Engineer: What are we working with? The target is a CID domain-containing protein from Dothideomycetes, possibly just one domain of it.
Target sequence: MAFTEDSLKAKLSSLNETQEAISTVGQWILFHRRHAERIAQVWIQRMRESTPSKKLVLIYLANEITQTSKMRKKEEFLRAFEPILADATQIAYKGSPADTQNKIRRVVEVWRQRNIFNPAVQQEVREEA
The binder is a 63-residue minibinder.
Starting binder sequence: MTREEIERFAEFAVRRWRADNGGRFPTLRELERKYEGGPLSFLPPDQQRELAAAYARAIARLR

The predicted pose of the binder on its target:
């Protein structure tokens, strides 16, 4: 299971809104945590390029990756996502219809309740949603 | 989700939990909490109940 950016891009392209797809891609990503910064950069670039429905799917993917990393006490993805998460949340939220915005707010609230990210990032993300 | 998708996911979820937790079986509450904040949070109530039942069946089958 070698990591390449092309493999990551293909998996992000095939990703859909189902929990099974998100968990499957998430497990492959988590296996490659040594590449966390590169993965986060590809992820936010895809966020910028995607439709609103795909932006939500990418938010769900980030949620899967970071909550699992927190549970496993592995900091690589938390460190990689913290600097980009407020921008990514703004991008996903601002371009989305109200129904999708509601779902994004739900994810952000779960992050806050579970202290997934450091408090400054948590506040910054909350302000964008 | 179809009924088939719910059953398949429930077995996946139990197996994944066990792999992450030294073989220990999850409670229903633990599984529900694990997937909170994801797309399952927005399933219709009847499908949420169906998923909970599917978790219980998967736990029973895998013991």
């Amino acid at each position: 299971m070698a990591f390449t950016e092309d493999s990551l891009k293909a998996k992000l392209s095939s990703l859909n809104e189902t929990q099974e797809a998100i968990s499957t891609v998430g497990q492959w990503i988590l296996f490659h945590r040594r590449h966390a910064e590169r993965i986060a950069q590809v992820w936010i670039q895809r966020m910028r390029e995607s439709t609103p429905s795909k932006k939500l799917v990418l938010i769900y993917l980030a949620n899967e990756i970071t909550q699992t990393s927190k549970m496993r006490k592995k900091e690589e993805f938390l460190r990689a996502f913290e600097p980009i998460l407020a921008d990514a949340t703004q991008i996903a939220y601002k371009g989305s219809p109200a129904d999708t915005q509601n779902k994004i707010r739900r994810v952000v609230e779960v992050w806050r309740q579970r202290n997934i990210f450091n408090p400054a990032v948590q506040q910054e993300v909350r302000e964008e949603a | 989700m179809t009924r088939e998708e719910i059953e398949r996911f429930a077995e996946f979820a139990v197996r994944r939990w066990r792999a992450d937790n030294g073989g220990r079986f999850p409670t229903l509450r633990e599984l529900e909490r694990k997937y909170e904040g994801g797309p399952l949070s927005f399933l219709p109530p009847d499908q949420q109940r169906e998923l909970a039942a599917a978790y219980a069946r998967a736990i029973a089958r895998l013991r």

Analyst: All structures and binding effects here are computational predictions; no experimental measurement went into them. In the model, the binder lies across several target helices and a nearby loop. From binder helix 1, R8 forms a salt bridge with target E20, F9 and F12 cover target Q19, E20 and S23, and D20 pairs with target R72 and touches M71. R16 rests on target Q27, with its positive charge near R72.

Engineer: And the rest of the contact surface?

Analyst: Binder helix 2 brings R33 to target R114, positive beside positive, though its backbone hydrogen-bonds there, and Y35 to target Q19. In the loop that follows, E36 forms salt bridges with target R106 and R114, P39 and L40 sit around Q19, I22 and Y60, and F42 lies against K103 and R106. Much of this target surface is positively charged.

Engineer: Trial 1 combines F9Y in helix 1 with R33L in helix 2. What happens?

Analyst: Predicted affinity falls, so the starting design remains the best design so far. Y9 still touches target Q19 and E20, and L33 keeps its backbone hydrogen bond and contact with R114. L33 removes a charge clash, but offers no polar side chain in return. The contacts don't explain the loss, and the two substitutions can't be separated.

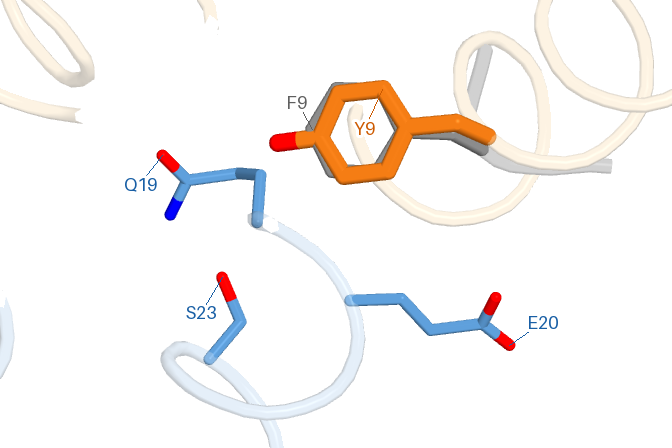
Close-up of F9Y beside target Q19, E20 and S23, with the old side chain gray, the new one orange and the target's residues blue. The close-ups each come from a single predicted structure, whose polar contacts are dashed; the text counts only contacts that most of the models share.

Engineer: Trial 2 makes two loop substitutions, E36R and L40F.

Analyst: The pair is strongly disfavored by the calculation, and the best design so far stands. The model no longer places the binder reliably, so there are no new contacts to read. One likely factor is charge: E36 faces target R106 and R114, and arginine would put positive against positive. The share due to L40F is unknown.

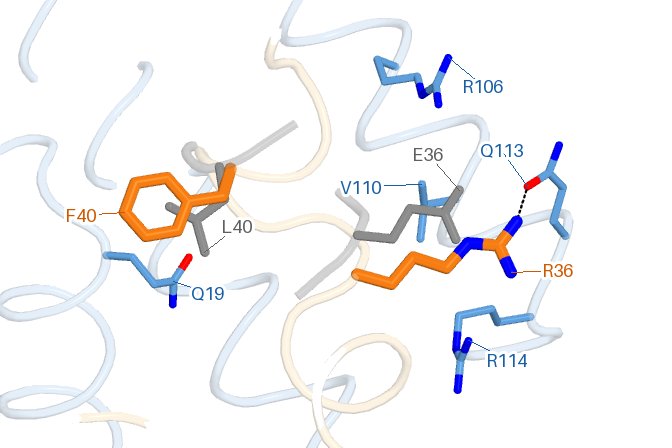
Close-up of E36R and L40F with target Q19, R106, V110, Q113 and R114.

Engineer: Trial 3 is R33Y with K34E, neighbors in helix 2.

Analyst: Predicted affinity is essentially unchanged, and the pair is not carried forward. Y33 keeps the backbone hydrogen bond to target R114 and still lies against it, now without the like charge. K34 has only a marginal contact with R114, and E34 has no steady one. Any gain from removing positive charge may be offset elsewhere, since F9 loses its contact with target E20.

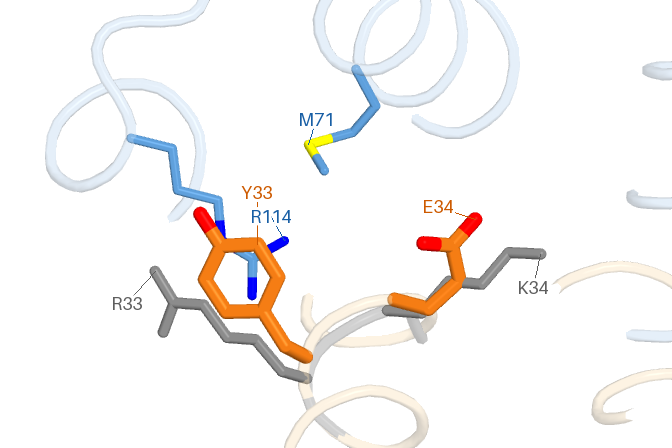
Close-up of R33Y and K34E with target M71 and R114.

Engineer: Trial 4 pairs F9Y with D20N, both in helix 1.

Analyst: Predicted affinity is lower, so the best design so far doesn't change. Y9 keeps target Q19 but loses E20. N20 gives up the salt bridge with R72 and the contact with M71, leaving only a weak touch on R72. Losing the negative charge probably contributes, although F9Y is present too.

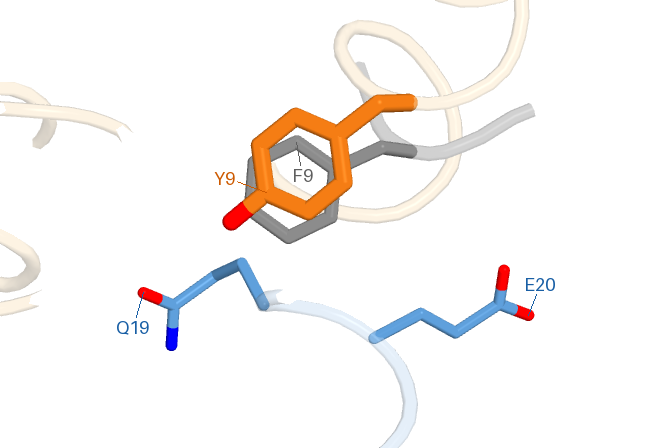
Close-up of F9Y with target Q19 and E20.

Engineer: Trial 5 changes the loop twice, with G38W and F42E.

Analyst: This pair is predicted to weaken binding greatly and is dropped. Again the model yields no dependable placement. G38 sits close to target Q19, Y60 and N63, where a bulky tryptophan may not fit, while F42E removes an aromatic ring that lies on K103 and R106. Either could be responsible.

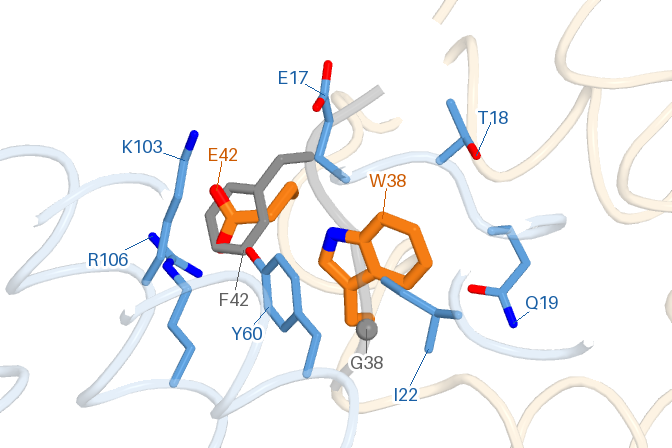
Close-up of G38W and F42E with target E17, T18, Q19, I22, Y60, K103 and R106.

Engineer: Trial 6 is a single loop substitution, E36Q.

Analyst: The calculation shows no real change, so E36 stays. Q36 loses both salt bridges but hydrogen-bonds to target R114, and its backbone does the same with Q67. A neutral polar side chain seems able to make up for the missing charge here.

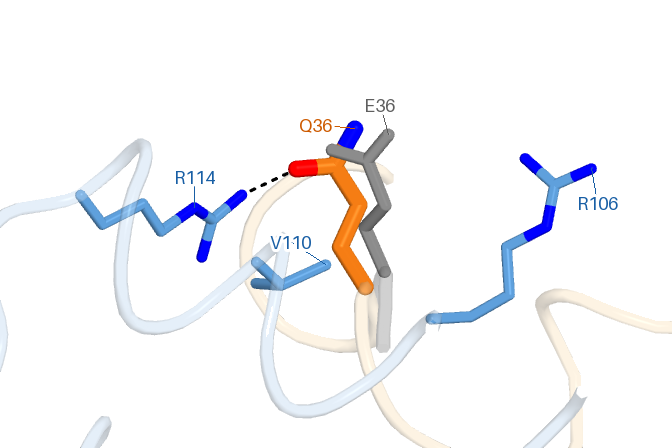
Close-up of E36Q with target R106, V110 and R114.

Engineer: Trial 7 joins N21H, at the end of helix 1, with R33H in helix 2.

Analyst: Predicted affinity rises, and this becomes the best design so far. H21 now touches target M71, where N21 had no steady contact. H33 keeps the backbone hydrogen bond to R114 and adds another, without arginine's full positive charge. Both changes look helpful, but the trial doesn't isolate either.

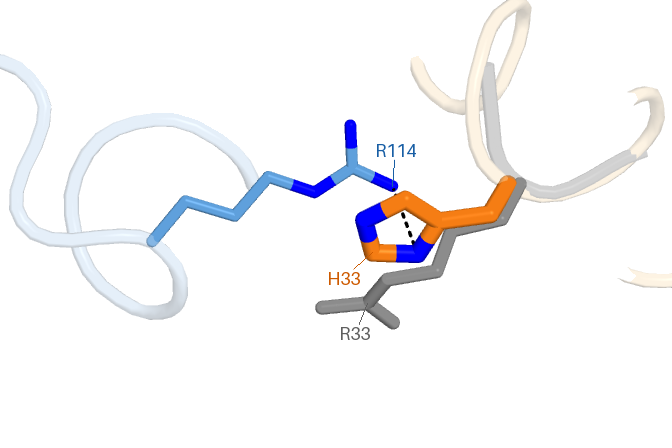
Close-up of R33H with target R114.

Engineer: Trial 8 tests D20Q alone in helix 1.

Analyst: Predicted affinity decreases, and D20 is kept. The salt bridge with target R72 disappears, and Q20 makes only slight contact with Q27 and R72. Glutamine is polar but uncharged, which probably makes it a weaker partner for an arginine.

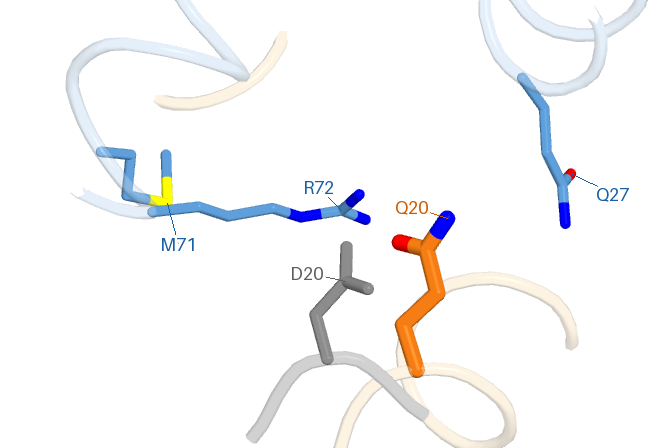
Close-up of D20Q with target Q27, M71 and R72.

Engineer: Trial 9 combines D20N with H33R, which restores the original arginine in helix 2.

Analyst: The pair is disfavored by the calculation, leaving the best design so far in place. N20 loses the salt bridge with target R72. R33 loses one hydrogen bond to R114 and brings back the like charge. Both changes weaken the charge match, so the blame can't be divided.

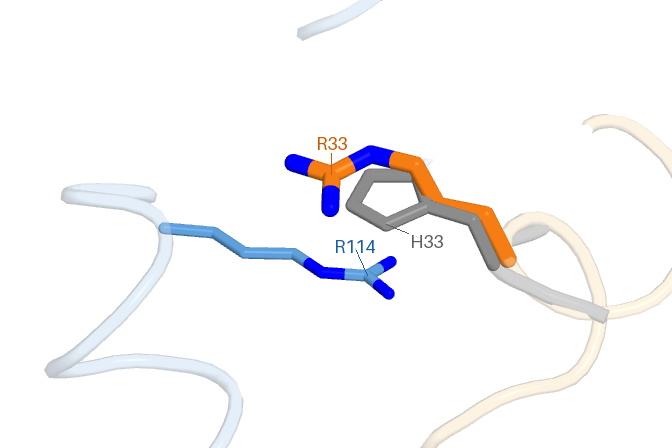
Close-up of H33R with target R114.

Engineer: Trial 10 is E36R by itself.

Analyst: It is predicted to weaken binding severely, and E36 remains. The salt bridges with target R106 and R114 vanish. R36 finds V110 and Q113 instead, but its positive charge now sits near R114. With no other substitution present, the charge reversal is the likely cause.

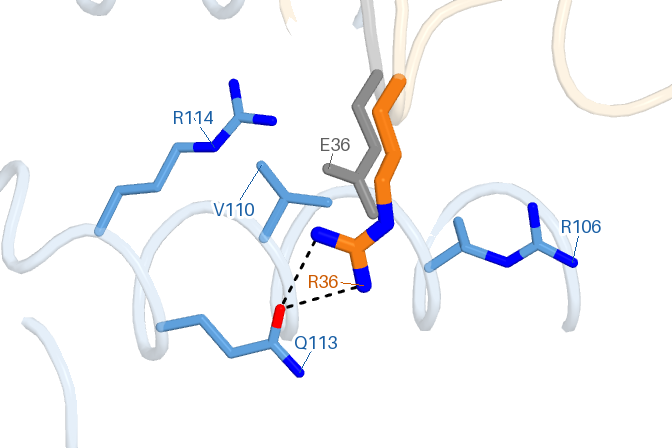
Close-up of E36R with target R106, V110, Q113 and R114.

Engineer: Trial 11 pairs S41A in the loop with A60E in helix 3.

Analyst: The pair is predicted to strengthen binding and is carried forward as the best design so far. A41 now touches target R106, which S41 did not steadily do. E36 trades its salt bridge with R106 for a backbone hydrogen bond, and the backbone of G37 bonds to N63. Position 60 has no steady target contact before or after, so any contribution from it is unexplained.

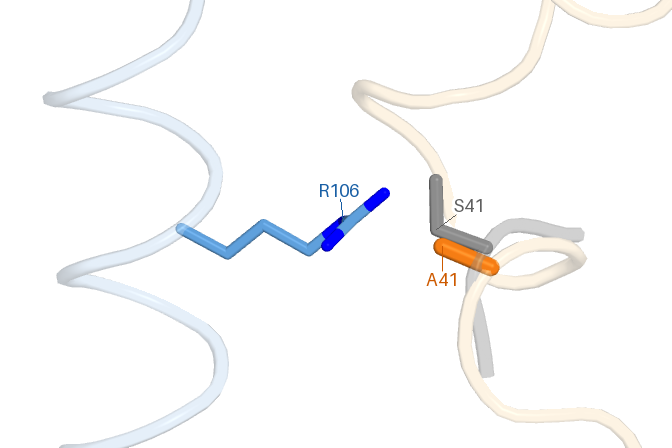
Close-up of S41A with target R106.

Engineer: Trial 12 puts R8D in helix 1 together with P39I in the loop.

Analyst: Predicted affinity drops sharply, and neither substitution is kept. No trustworthy placement emerges. R8 pairs with target E20, so aspartate would set negative against negative, a plausible cause. P39 touches Q19, I22 and Y60, but the effect of replacing it can't be judged separately.

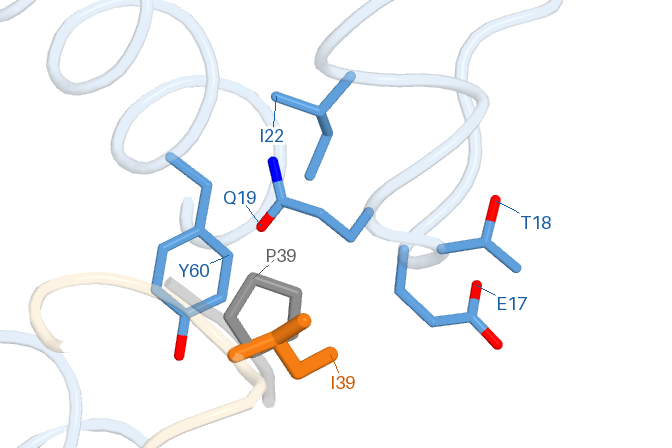
Close-up of P39I with target E17, T18, Q19, I22 and Y60.

Engineer: Trial 13 tries H33Y alongside E36R.

Analyst: Predicted affinity is far lower, so both original residues stay. Y33 keeps all of H33's listed contacts with target R114. R36 loses the salt bridge with R114 and places its positive charge near R106. The charge reversal again looks like the main problem, as it did on its own in trial 10.

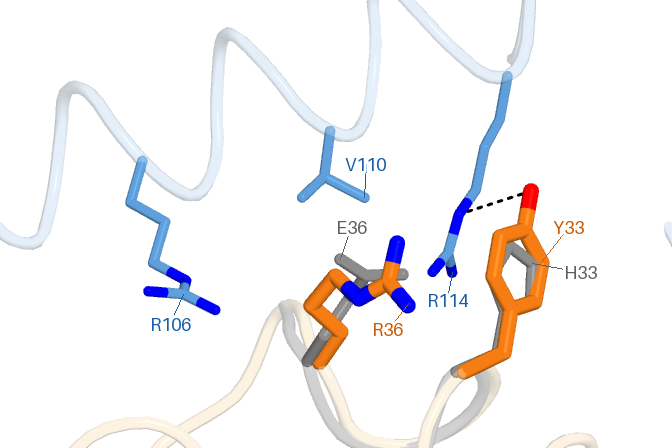
Close-up of E36R and H33Y with target R106, V110 and R114.

Engineer: Trial 14 changes Y35N at helix 2 and F42M in the loop.

Analyst: The calculation strongly disfavors the pair, and the best design so far holds. N35 loses the contact with target Q19. M42 still touches K103 and R106, but A41 no longer reaches R106. Losing two aromatic rings may matter, though the trial can't say which counts more.

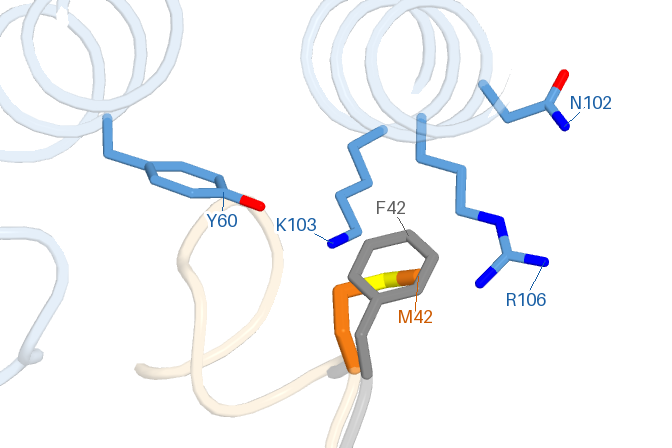
Close-up of F42M with target Y60, N102, K103 and R106.

Engineer: Trial 15 takes one methyl group off the loop with A41G.

Analyst: Predicted affinity falls steeply, and A41 stays. Its side-chain contact with target R106 is replaced by a backbone hydrogen bond to the same residue. That doesn't make up for the change, perhaps because glycine also makes the loop more flexible.

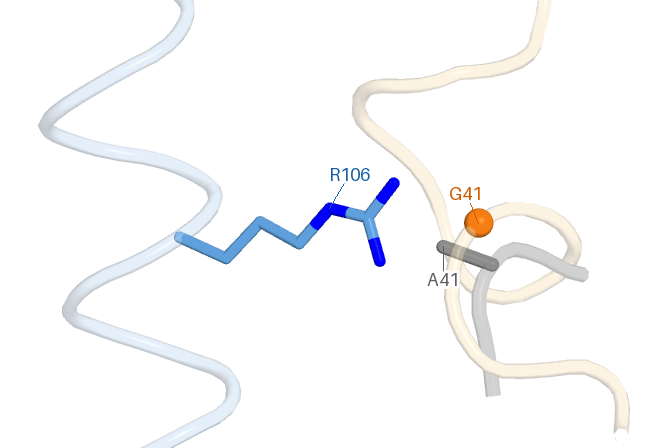
Close-up of A41G with target R106.

Engineer: Trial 16 is R16L in helix 1.

Analyst: Predicted affinity increases, giving a new best design so far. L16 keeps the contact with target Q27, while the positive charge near R72 is gone. Removing that repulsion is the simplest explanation, and no other substitution is involved.

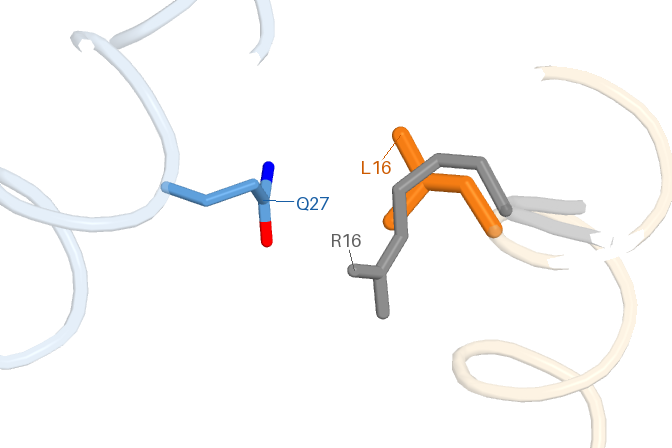
Close-up of R16L with target Q27.

Engineer: Trial 17 pairs D20Q in helix 1 with E32Q in helix 2.

Analyst: Predicted affinity holds about level, so the pair isn't adopted. Q20 gives up M71 and the salt bridge with target R72 for a hydrogen bond to Q27. That bond may offset the loss. Position 32 has no steady target contact either way.

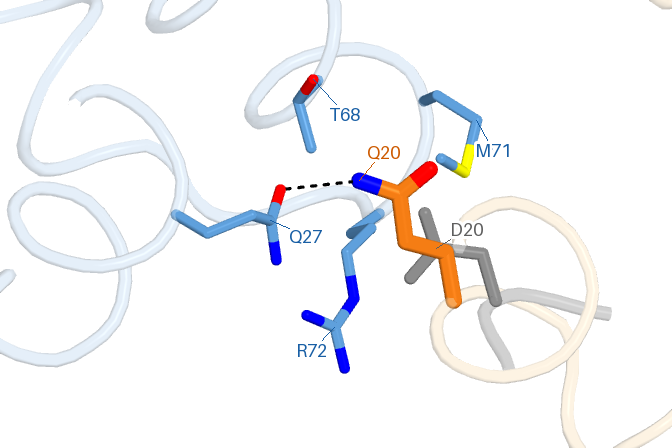
Close-up of D20Q with target Q27, T68, M71 and R72.

Engineer: Trial 18 combines K34E in helix 2 with E36D in the loop.

Analyst: Binding is predicted to be much weaker, and the best design so far is unchanged. D36 forms salt bridges with both target R106 and R114, yet loses its backbone hydrogen bond to R106. H21 also loses M71, and A41 loses R106. Aspartate's shorter side chain may shift the loop, but K34E clouds the reading.

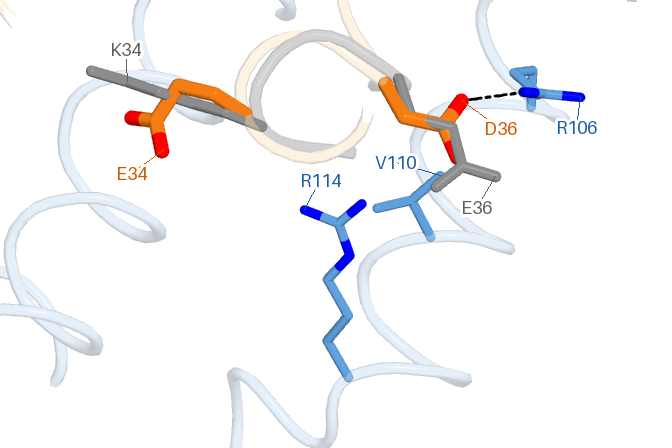
Close-up of E36D and K34E with target R106, V110 and R114.

Engineer: So which design comes out on top?

Analyst: The one from trial 16, carrying R16L, N21H, R33H, S41A and A60E. Its predicted affinity is far higher than the starting design's, and its modelled interface is confident.
Final binder sequence: MTREEIERFAEFAVRLWRADHGGRFPTLRELEHKYEGGPLAFLPPDQQRELAAAYARAIERLR

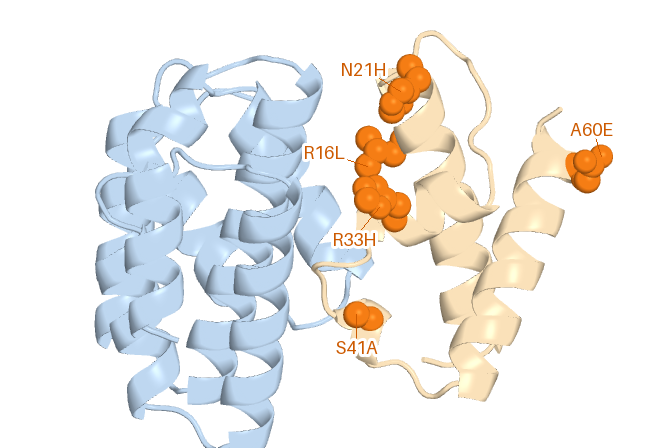
The whole final complex, with the target pale blue, the binder pale orange and the side chains that differ from the start shown as orange spheres.

Engineer: What does this target want from a binder?

Analyst: Above all, the predictions favor matching its charges. Near target R106 and R114, position 36 favors glutamate. Glutamine is about level in the one trial that tests it, arginine fares far worse every time, and aspartate does too, though only alongside K34E. Near R72, position 20 generally favors aspartate, but glutamine holds level in trial 17. Position 16 favors leucine over arginine, and R8 suits target E20, though its only test is paired.

Engineer: And the uncharged contacts?

Analyst: At position 33, beside R114, histidine looks best: polar, able to hydrogen-bond, and less positive than arginine. That rests on paired trials. Position 41 favors alanine, with glycine clearly poor. Aromatic residues at 9, 35 and 42 and proline at 39 are worth keeping, although their replacements were only tested in pairs. H21 adds a contact with M71, but its separate value is unknown. What to avoid is extra positive charge facing the target's arginines, and a bulky side chain at G38 is a risk that remains unproven.